# Interface mutations in a minibinder against a Porphyromonas YjjG nucleotidase

The starting design was a helical minibinder of 80 residues, modelled against a noncanonical pyrimidine nucleotidase of the YjjG family from Porphyromonas. It sat on a patch of target helix and loop, which it reached mainly through its first and fourth helices.

Target sequence: MYKTILIDLDDTLWATQQNNKEAIHELYHSEGWSSGYASFDDFWQQYYPNNEELWRLYRHGAITKHELTLRRFTQPLVGFRSYSEDEILELNKHFLHLSSHKTGLIDGAIELLKYLKTLYQVVIISNGFIEVQHCKLEVSGLAPYIDQVVLSEQIGVSKPYKEIFDYALSKTHTRRDEAIMVGDSWDADIQGAQNAKLPSIWFNPSNLPMPQEELRYPVQVATHLSDIPSQLWR

Starting design: MVERWRELGLIDDEEAAFFREWFERLENGDLGGSPDLTPEELAAAQAGFRQAVELPDEDDQEAAIFVPLSLLLRARRRRR

The two are predicted to dock like this:
Amino acid sequence: MYKTILIDLDDTLWATQQNNKEAIHELYHSEGWSSGYASFDDFWQQYYPNNEELWRLYRHGAITKHELTLRRFTQPLVGFRSYSEDEILELNKHFLHLSSHKTGLIDGAIELLKYLKTLYQVVIISNGFIEVQHCKLEVSGLAPYIDQVVLSEQIGVSKPYKEIFDYALSKTHTRRDEAIMVGDSWDADIQGAQNAKLPSIWFNPSNLPMPQEELRYPVQVATHLSDIPSQLWR
Amino acid sequence: MVERWRELGLIDDEEAAFFREWFERLENGDLGGSPDLTPEELAAAQAGFRQAVELPDEDDQEAAIFVPLSLLLRARRRRR
């Protein structure tokens, strides 16, 4: 049976899309963007696809964290006004503060972690930024249930590369056959688990179609976090 | 350290042999380039080793050293 549950944070336990949307909505008003756009929804349609593409580029090493930080705001605001680099960096600090202090959790997250904590070692593996991930855990109430936190920025290697998983296993003295990965991202979490020769549970609450790929290691699917405990028993 | 990683299933016998050879070279002061690696790959690995040894806990240091060693092995295999 498993000893160690490797688990993602963002949009697996912490409601990142909801929390970030709320944080951006607050900025939309506090920064006066409402005067330059027809509605928050119009602004969000400029911000969100841009931000998602920048994160994809960042995870693949195509852009730096600095480039992501600048472009996430300058692009959707190009028609509103010109911002200096220093203004964008301060805006990003404000955004990260608002976002990381949100308390929204994926439905069932606390209940799942209460169960896991009684039976397993629980390890967060995240590509999220070091300056905010611990705050998310503390403010949202997740921290008491987490044994270890492994962040790609601290290691210099991100999901889906096997080395971040191997780091987590070495740090926790876990045998490869005693671990399983849980996460919502097919490309980072599930393919990462395949690369690290680990079984995985794909958290897929939106019922996205499973990619047509050859899988060398078991992949189970959960559409709600409450499905997961029974999948670990096998 | 290398034996523990093998027992955890993190490396196989071939990978363990590579890591033992690398540590042997370090002990003998052979920090120069490997014919299998570019200077850039070696420099990146050396930076990773320096970062790892600065961690305060020995278990963290050991786990962090695994990363640059694995990257060196992957780079060597691409040259083959």

Binder helix 4 placed Ala63, Phe66, Val67 and Ser70 along the target helix carrying Glu163, Asp166, Tyr167 and Ser170. Salt bridges flanked this strip, from binder Asp60 to target Lys171 and from binder Arg74 to target Glu163. The end of binder helix 1, around Leu8, met the target stretch from His173 to Arg176 through packing and backbone hydrogen bonds.

All structures and outcomes below were computed, and none was confirmed by experiment.

## 1. Mutation p.Gly9Lys

Binder Gly9, in the loop after helix 1, made a backbone hydrogen bond to target Arg176. Lysine was predicted to be tolerated, without gain, and was not kept. It preserved that bond and formed a salt bridge with target Asp177, but also lay against target Arg175, whose positive charge may have offset the attraction.

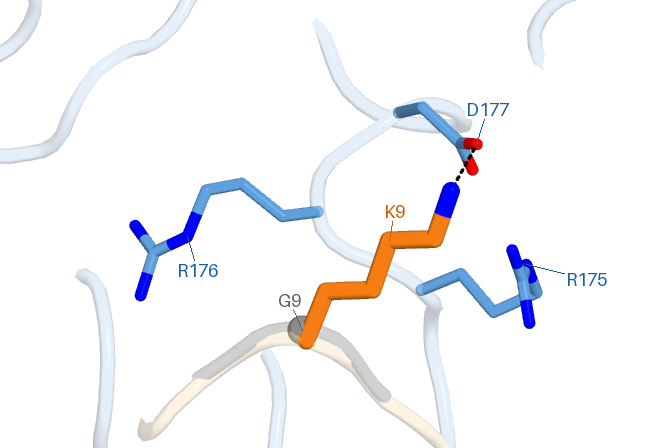
The p.Gly9Lys site, with the old residue in gray, the new side chain in orange and target Arg175, Arg176 and Asp177 in blue. Each close-up shows one of several predicted models, with close polar atoms joined by dashes; only those that persist from model to model count as bonds in the text.

## 2. Mutation p.Ala63Tyr

Binder Ala63, in helix 4, nestled against target Tyr167, Ser170 and Lys171. Tyrosine was predicted to weaken binding and was discarded. The variant could not be placed reliably on the target, plausibly because a space suited to a methyl group could not accept an aromatic ring.

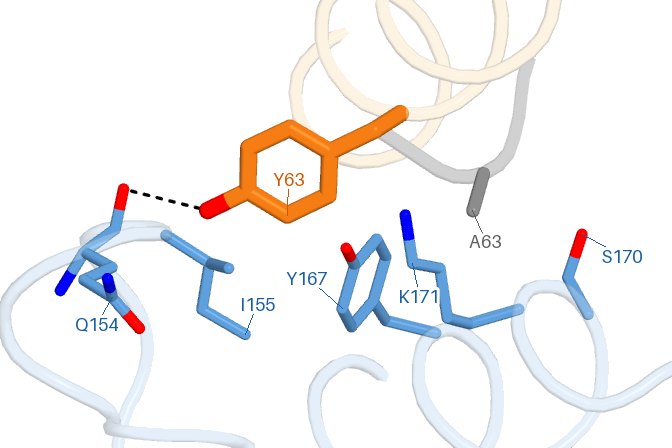
The p.Ala63Tyr site with target Gln154, Ile155, Tyr167, Ser170 and Lys171.

## 3. Mutation p.Leu71Phe

Further along helix 4, binder Leu71 only grazed target Glu163. Phenylalanine left predicted binding essentially unchanged, so leucine stayed. The ring reached target Val157, but this hydrophobic contact at the edge of the site apparently added little.

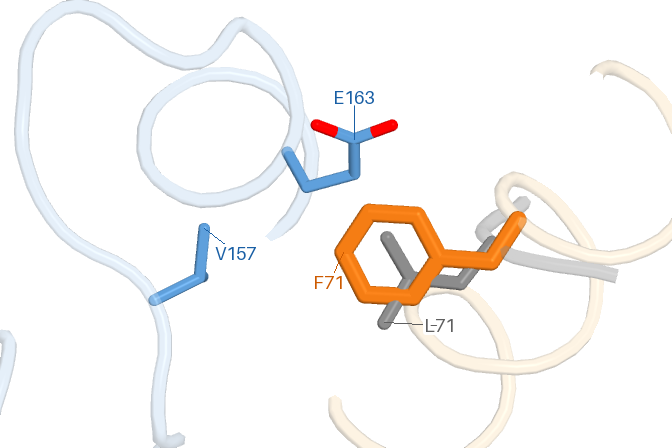
The p.Leu71Phe site beside target Val157 and Glu163.

## 4. Mutation p.Asp60Val

Binder Asp60, early in helix 4, formed a salt bridge with target Lys171. The valine variant was expected to be a weaker binder and was dropped. Its position on the target was uncertain. Valine cannot pair with a lysine's charge, which was the likely cost.

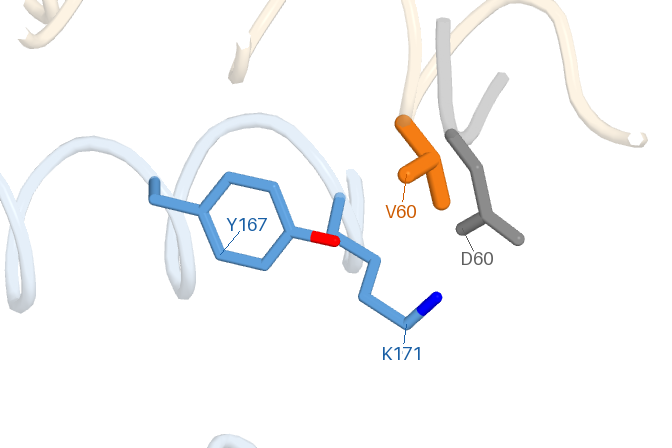
The p.Asp60Val variant laid onto the earlier design's pose, with target Tyr167 and Lys171.

## 5. Mutation p.Phe66Leu

Binder Phe66, in helix 4, rested against target Asp166. Leucine was predicted to strengthen binding, and this variant became the best design so far. Leu66 still met Asp166, while binder Arg4 stopped packing against target His173. The contacts did not explain the gain, although a smaller aliphatic side chain may have fitted more easily beside the carboxylate.

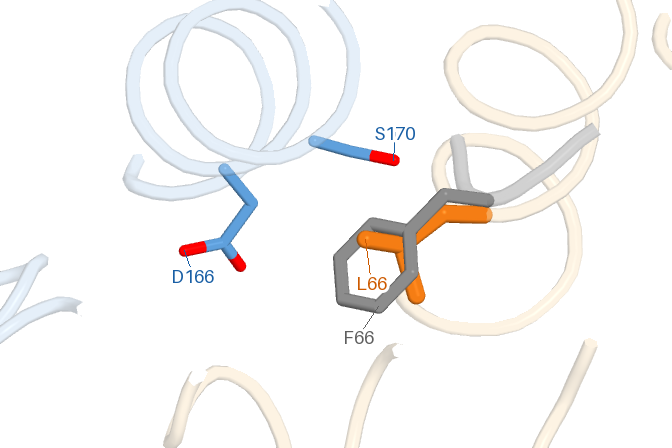
The p.Phe66Leu site with target Asp166 and Ser170.

## 6. Mutations p.Ser34Asp, p.Leu37Tyr and p.Val67Leu

Binder loop residues Ser34 and Leu37 had no consistent contact with the target, whereas Val67 in helix 4 lay against target Val157, Glu163 and Tyr167. The combination was predicted to bind more tightly, and all three mutations were carried forward.

Leu67 retained Val157 and Glu163, and the loop residues stayed off the interface. Binder positions 64 and 67 no longer packed against target Tyr167, while binder Arg4 regained its packing with target His173. The longer leucine may have reseated helix 4, but no mutation was tested alone.

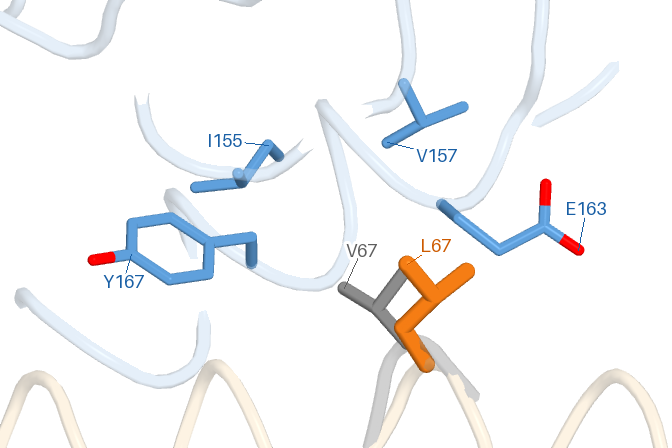
The p.Val67Leu site among target Ile155, Val157, Glu163 and Tyr167.

## 7. Mutations p.Leu8Ser, p.Ala63Ser and p.Ala64Tyr

Binder Leu8 lay across target His173, Thr174 and Arg175 and bonded to the backbone of Arg176. Binder Ala63 fitted against target Tyr167, Ser170 and Lys171, and neighbouring Ala64 brushed Tyr167. The set was predicted to be severely damaging and was rejected. No dependable binding mode emerged. Lost hydrophobic packing at position 8, a hydroxyl at 63 and added bulk at 64 could each have contributed.

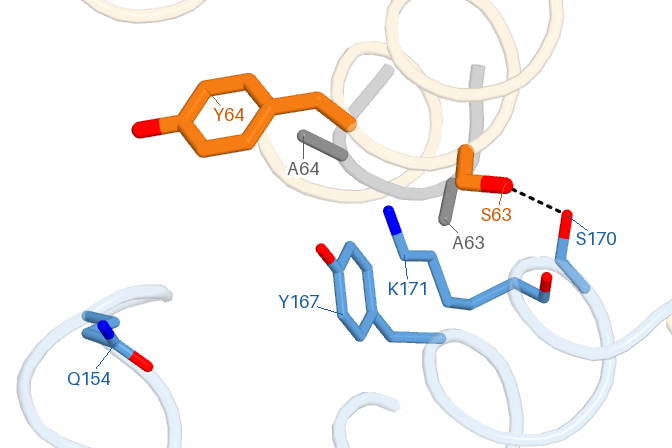
The p.Ala63Ser and p.Ala64Tyr sites with target Gln154, Tyr167, Ser170 and Lys171.

## 8. Mutation p.Arg6Leu

Binder Arg6, in helix 1, made no lasting contact with the target. Leucine was predicted to be tolerated but brought no improvement, so arginine remained. Leu6 did not engage the target either, which probably explained why removing the charge mattered so little.

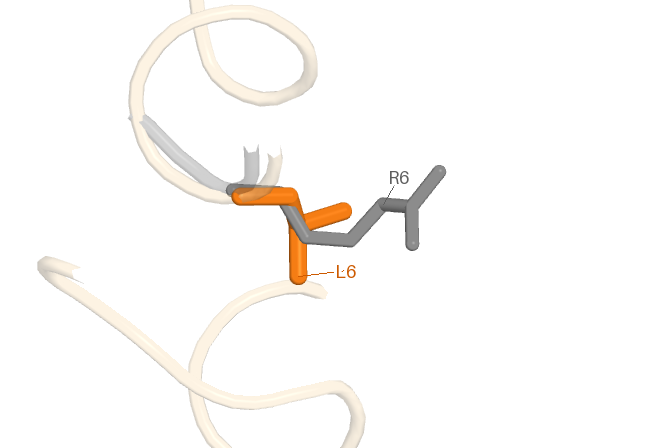
The p.Arg6Leu site, with no target residue close enough to be drawn.

## 9. Mutations p.Trp5Tyr, p.Phe49Trp and p.Gln51Glu

Binder Trp5, in helix 1, hydrogen-bonded to target Ser170, while Phe49 and Gln51 in binder helix 3 lay outside the interface. The variant was predicted to bind more weakly and was set aside.

Tyr5 leaned on Ser170 without the hydrogen bond, and binder Leu67 lost its packing against target Glu163. The new helix 3 residues remained clear of the target. This round could not assign the loss to any single mutation.

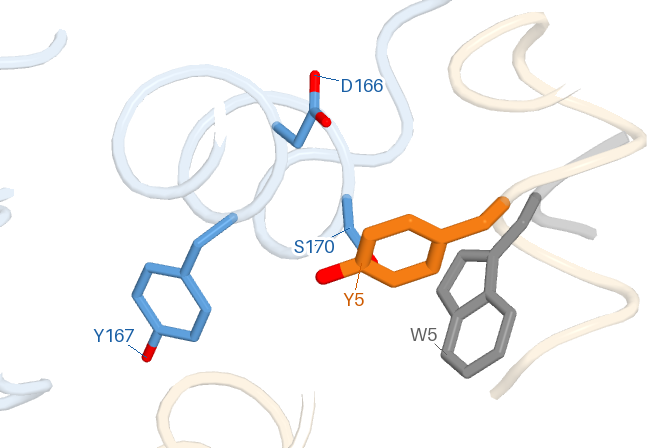
The p.Trp5Tyr site with target Asp166, Tyr167 and Ser170.

## 10. Mutation p.Asp60Ile

In the best design so far, binder Asp60 both paired with target Lys171 and hydrogen-bonded to target Tyr167. Isoleucine was predicted to weaken binding greatly and was not adopted. As with valine, the complex was poorly defined. A β-branched hydrophobic residue can make neither polar interaction, suggesting that the carboxylate mattered here.

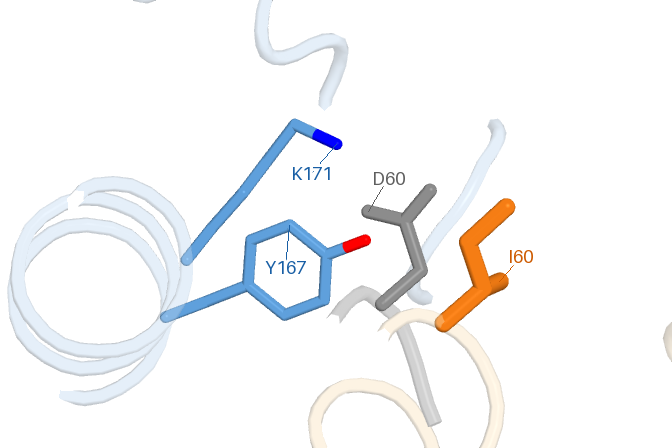
The p.Asp60Ile variant superposed on the earlier design's pose, with target Tyr167 and Lys171.

## 11. Mutation p.Ser70Lys

Binder Ser70, in helix 4, now made only glancing contact with target Glu163. The lysine variant was expected to be a much weaker binder and was discarded. Lys70 formed a salt bridge with target Asp166 but came close to target Lys162, and binder Arg4 lost its hydrogen bond to target His173. Repulsion and added bulk probably outweighed the new ion pair.

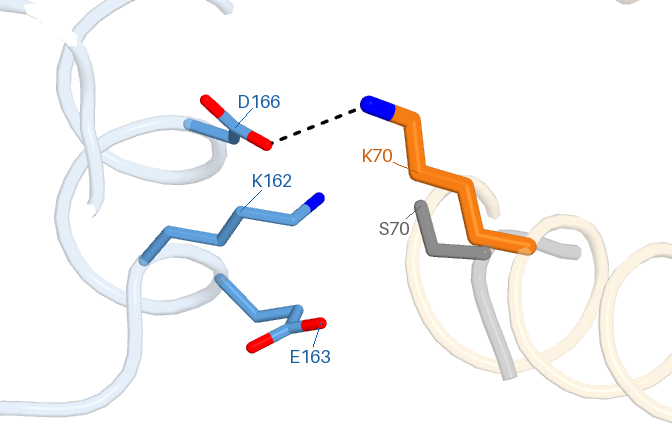
The p.Ser70Lys site with target Lys162, Glu163 and Asp166.

## 12. Mutation p.Glu62Ile

Binder Glu62, in helix 4, just reached target Ser170. Isoleucine was predicted to be highly damaging, so glutamate was retained. The variant had no reliable placement, a result that the marginal original contact did not explain. One possibility is that the branched hydrophobic side chain disturbed the helix itself.

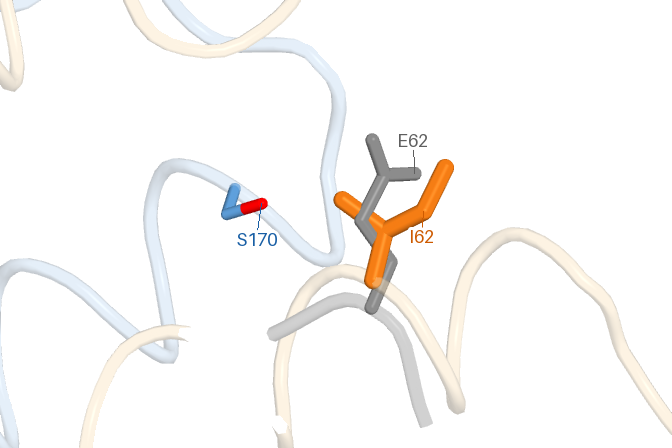
The p.Glu62Ile site next to target Ser170.

## 13. Mutation p.Trp5Tyr

Binder Trp5, still hydrogen-bonded to target Ser170, was this time replaced alone. Tyrosine was predicted to be advantageous and entered the best design so far.

Tyr5 scarcely met Ser170, and binder Arg4 lost its contacts with target His173. However, binder Asp57 gained a salt bridge with target Lys171, and binder Ser70 a hydrogen bond to target Glu163. The smaller ring may have let helix 4 settle more favorably. The loss in round 9 therefore seemed to depend on the accompanying helix 3 mutations.

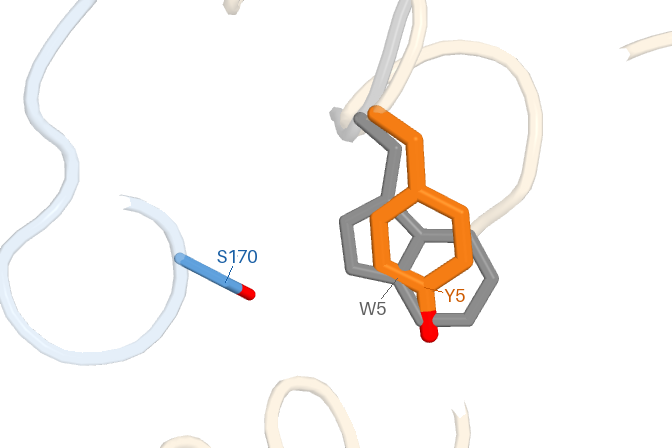
The p.Trp5Tyr site beside target Ser170.

## 14. Mutation p.Leu73Ile

Binder Leu73, late in helix 4, had no persistent target contact. Isoleucine was predicted to weaken binding and was not kept. Ile73 had none either, so the contacts offered no explanation. Isoleucine favors helices less than leucine does and may have altered the binder's internal packing.

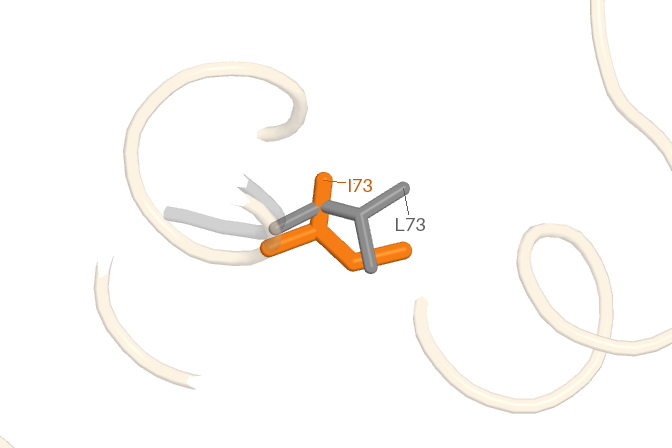
The p.Leu73Ile site, with no target residue near enough to show.

## 15. Mutation p.Asp59Gln

Binder Asp59, near the start of helix 4, packed against target His173 and hydrogen-bonded to it. The glutamine variant was predicted to bind far more weakly and was rejected.

Gln59 only skimmed target Lys171 and His173. The binder also lost the Asp57 salt bridge and Asp60 packing with Lys171, and its Ala63 came away from target Ser170 as its Tyr5 moved in. The short, charged aspartate had probably held this end of the helix in place.

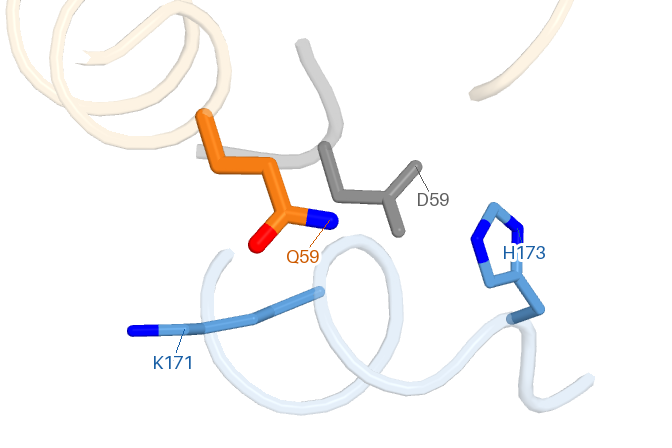
The p.Asp59Gln site with target Lys171 and His173.

## 16. Mutations p.Leu26Phe, p.Phe49Trp and p.Pro68Val

Binder Leu26, Phe49 and Pro68, in helices 2, 3 and 4 respectively, all lacked stable target contacts. Together the mutations were predicted to strengthen binding, and all were carried forward.

The new residues also stayed off the target, but binder Leu67 gained packing against target Ile155, and binder Leu71 against target Val157 and Glu163. Meanwhile, binder Asp57 lost its salt bridge with target Lys171, and binder Asp60 lost its packing there and its hydrogen bond to target Tyr167. Removing proline may have regularized helix 4, or the larger aromatics may have repacked the binder; these effects were not separated.

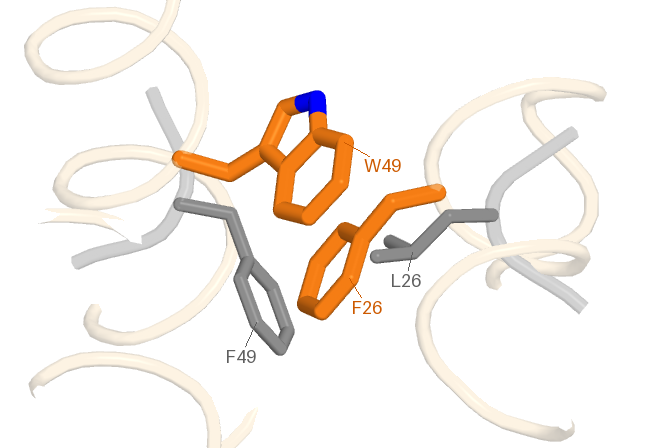
The p.Leu26Phe and p.Phe49Trp sites, with no target residue close enough to appear.

## 17. Mutations p.Leu8Lys, p.Leu10Asp and p.Leu67Glu

Binder Leu8 engaged target His173 through Arg176. Binder Leu10, in the following loop, covered target Asp166, Leu169 and Ser170 and made a backbone hydrogen bond to Arg176. Binder Leu67 met target Ile155, Val157 and Glu163. The variant was expected to be a far weaker binder and was dropped.

Its arrangement on the target could not be resolved. Each mutation would replace hydrophobic packing with a charge near a like charge on the target (Arg175, Asp166 and Glu163, respectively), so any could have been responsible.

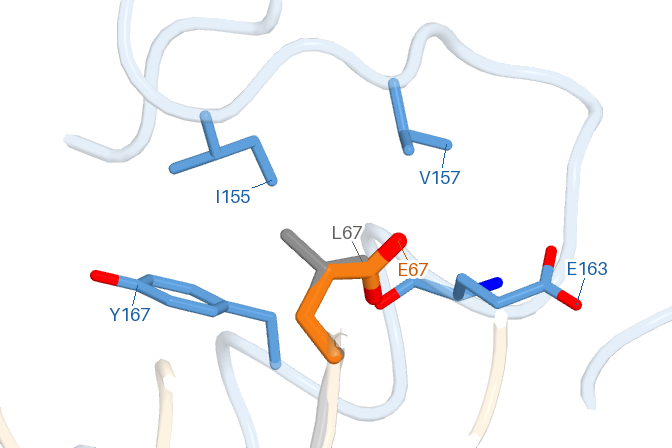
The p.Leu67Glu site, laid onto the earlier design's pose, with target Ile155, Val157, Glu163 and Tyr167.

## 18. Mutation p.Leu8Val

Binder Leu8 spanned target His173, Thr174 and Arg175, its backbone bonded to that of Arg176. Valine was predicted to weaken binding sharply, and leucine stayed.

Val8 kept only the Arg175 contact. Binder Leu10 left target Asp166, and binder Leu67 shifted from target Val157 and Glu163 to Tyr167. New polar contacts, from binder Tyr5 to target Ser170 and binder Glu15 to target Lys162, did not compensate. Hydrophobicity alone seemed insufficient without leucine's reach and shape.

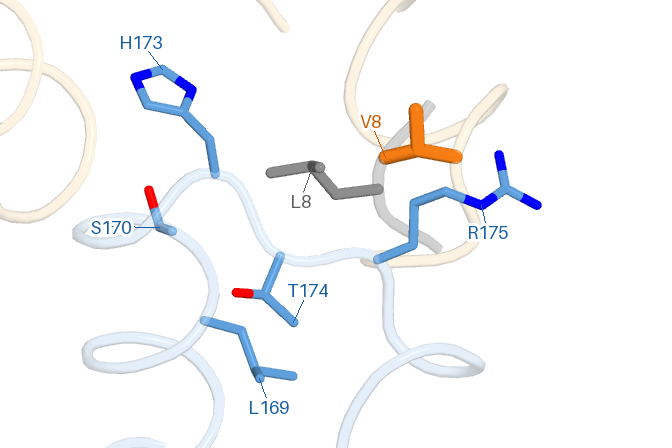
The p.Leu8Val site with target Leu169, Ser170, His173, Thr174 and Arg175.

## Final design and what the predictions favor

The best design overall came from round 16 and was predicted to bind far more tightly than the start, with a confidently modelled interface. It carried p.Trp5Tyr, p.Leu26Phe, p.Ser34Asp, p.Leu37Tyr, p.Phe49Trp, p.Phe66Leu, p.Val67Leu and p.Pro68Val.

Final design: MVERYRELGLIDDEEAAFFREWFERFENGDLGGDPDYTPEELAAAQAGWRQAVELPDEDDQEAAILLVLSLLLRARRRRR

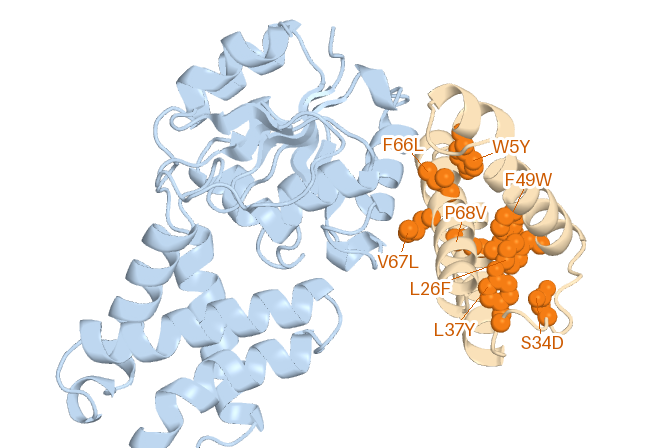
The final complex, with the target in pale blue, the binder in pale orange and side chains that differ from the start as orange spheres.

Around the end of helix 1, the predictions favored binder Leu8 across target His173 to Arg175, binder Leu10 over target Asp166, Leu169 and Ser170, and backbone hydrogen bonds to target Arg175 and Arg176. Tyrosine was preferred to tryptophan at binder position 5 when changed alone.

On helix 4, they favored binder aspartates at 59 and 60, facing target His173 and Lys171, and a small alanine at 63 against target Tyr167. Binder leucines at 66, 67 and 71 covered target Ile155, Val157, Glu163 and Asp166, with phenylalanine tolerated at 71. Binder Arg74, never varied, paired with target Glu163.

The predictions argued against shortening binder Leu8, lengthening and neutralizing Asp59, or placing branched hydrophobic residues at 60 or 62, a bulky ring at 63, lysine at 70 or charges across the interface leucines. Positions off the interface also mattered, as isoleucine at 73 showed, and a new salt bridge brought no predicted benefit where a like charge lay beside it.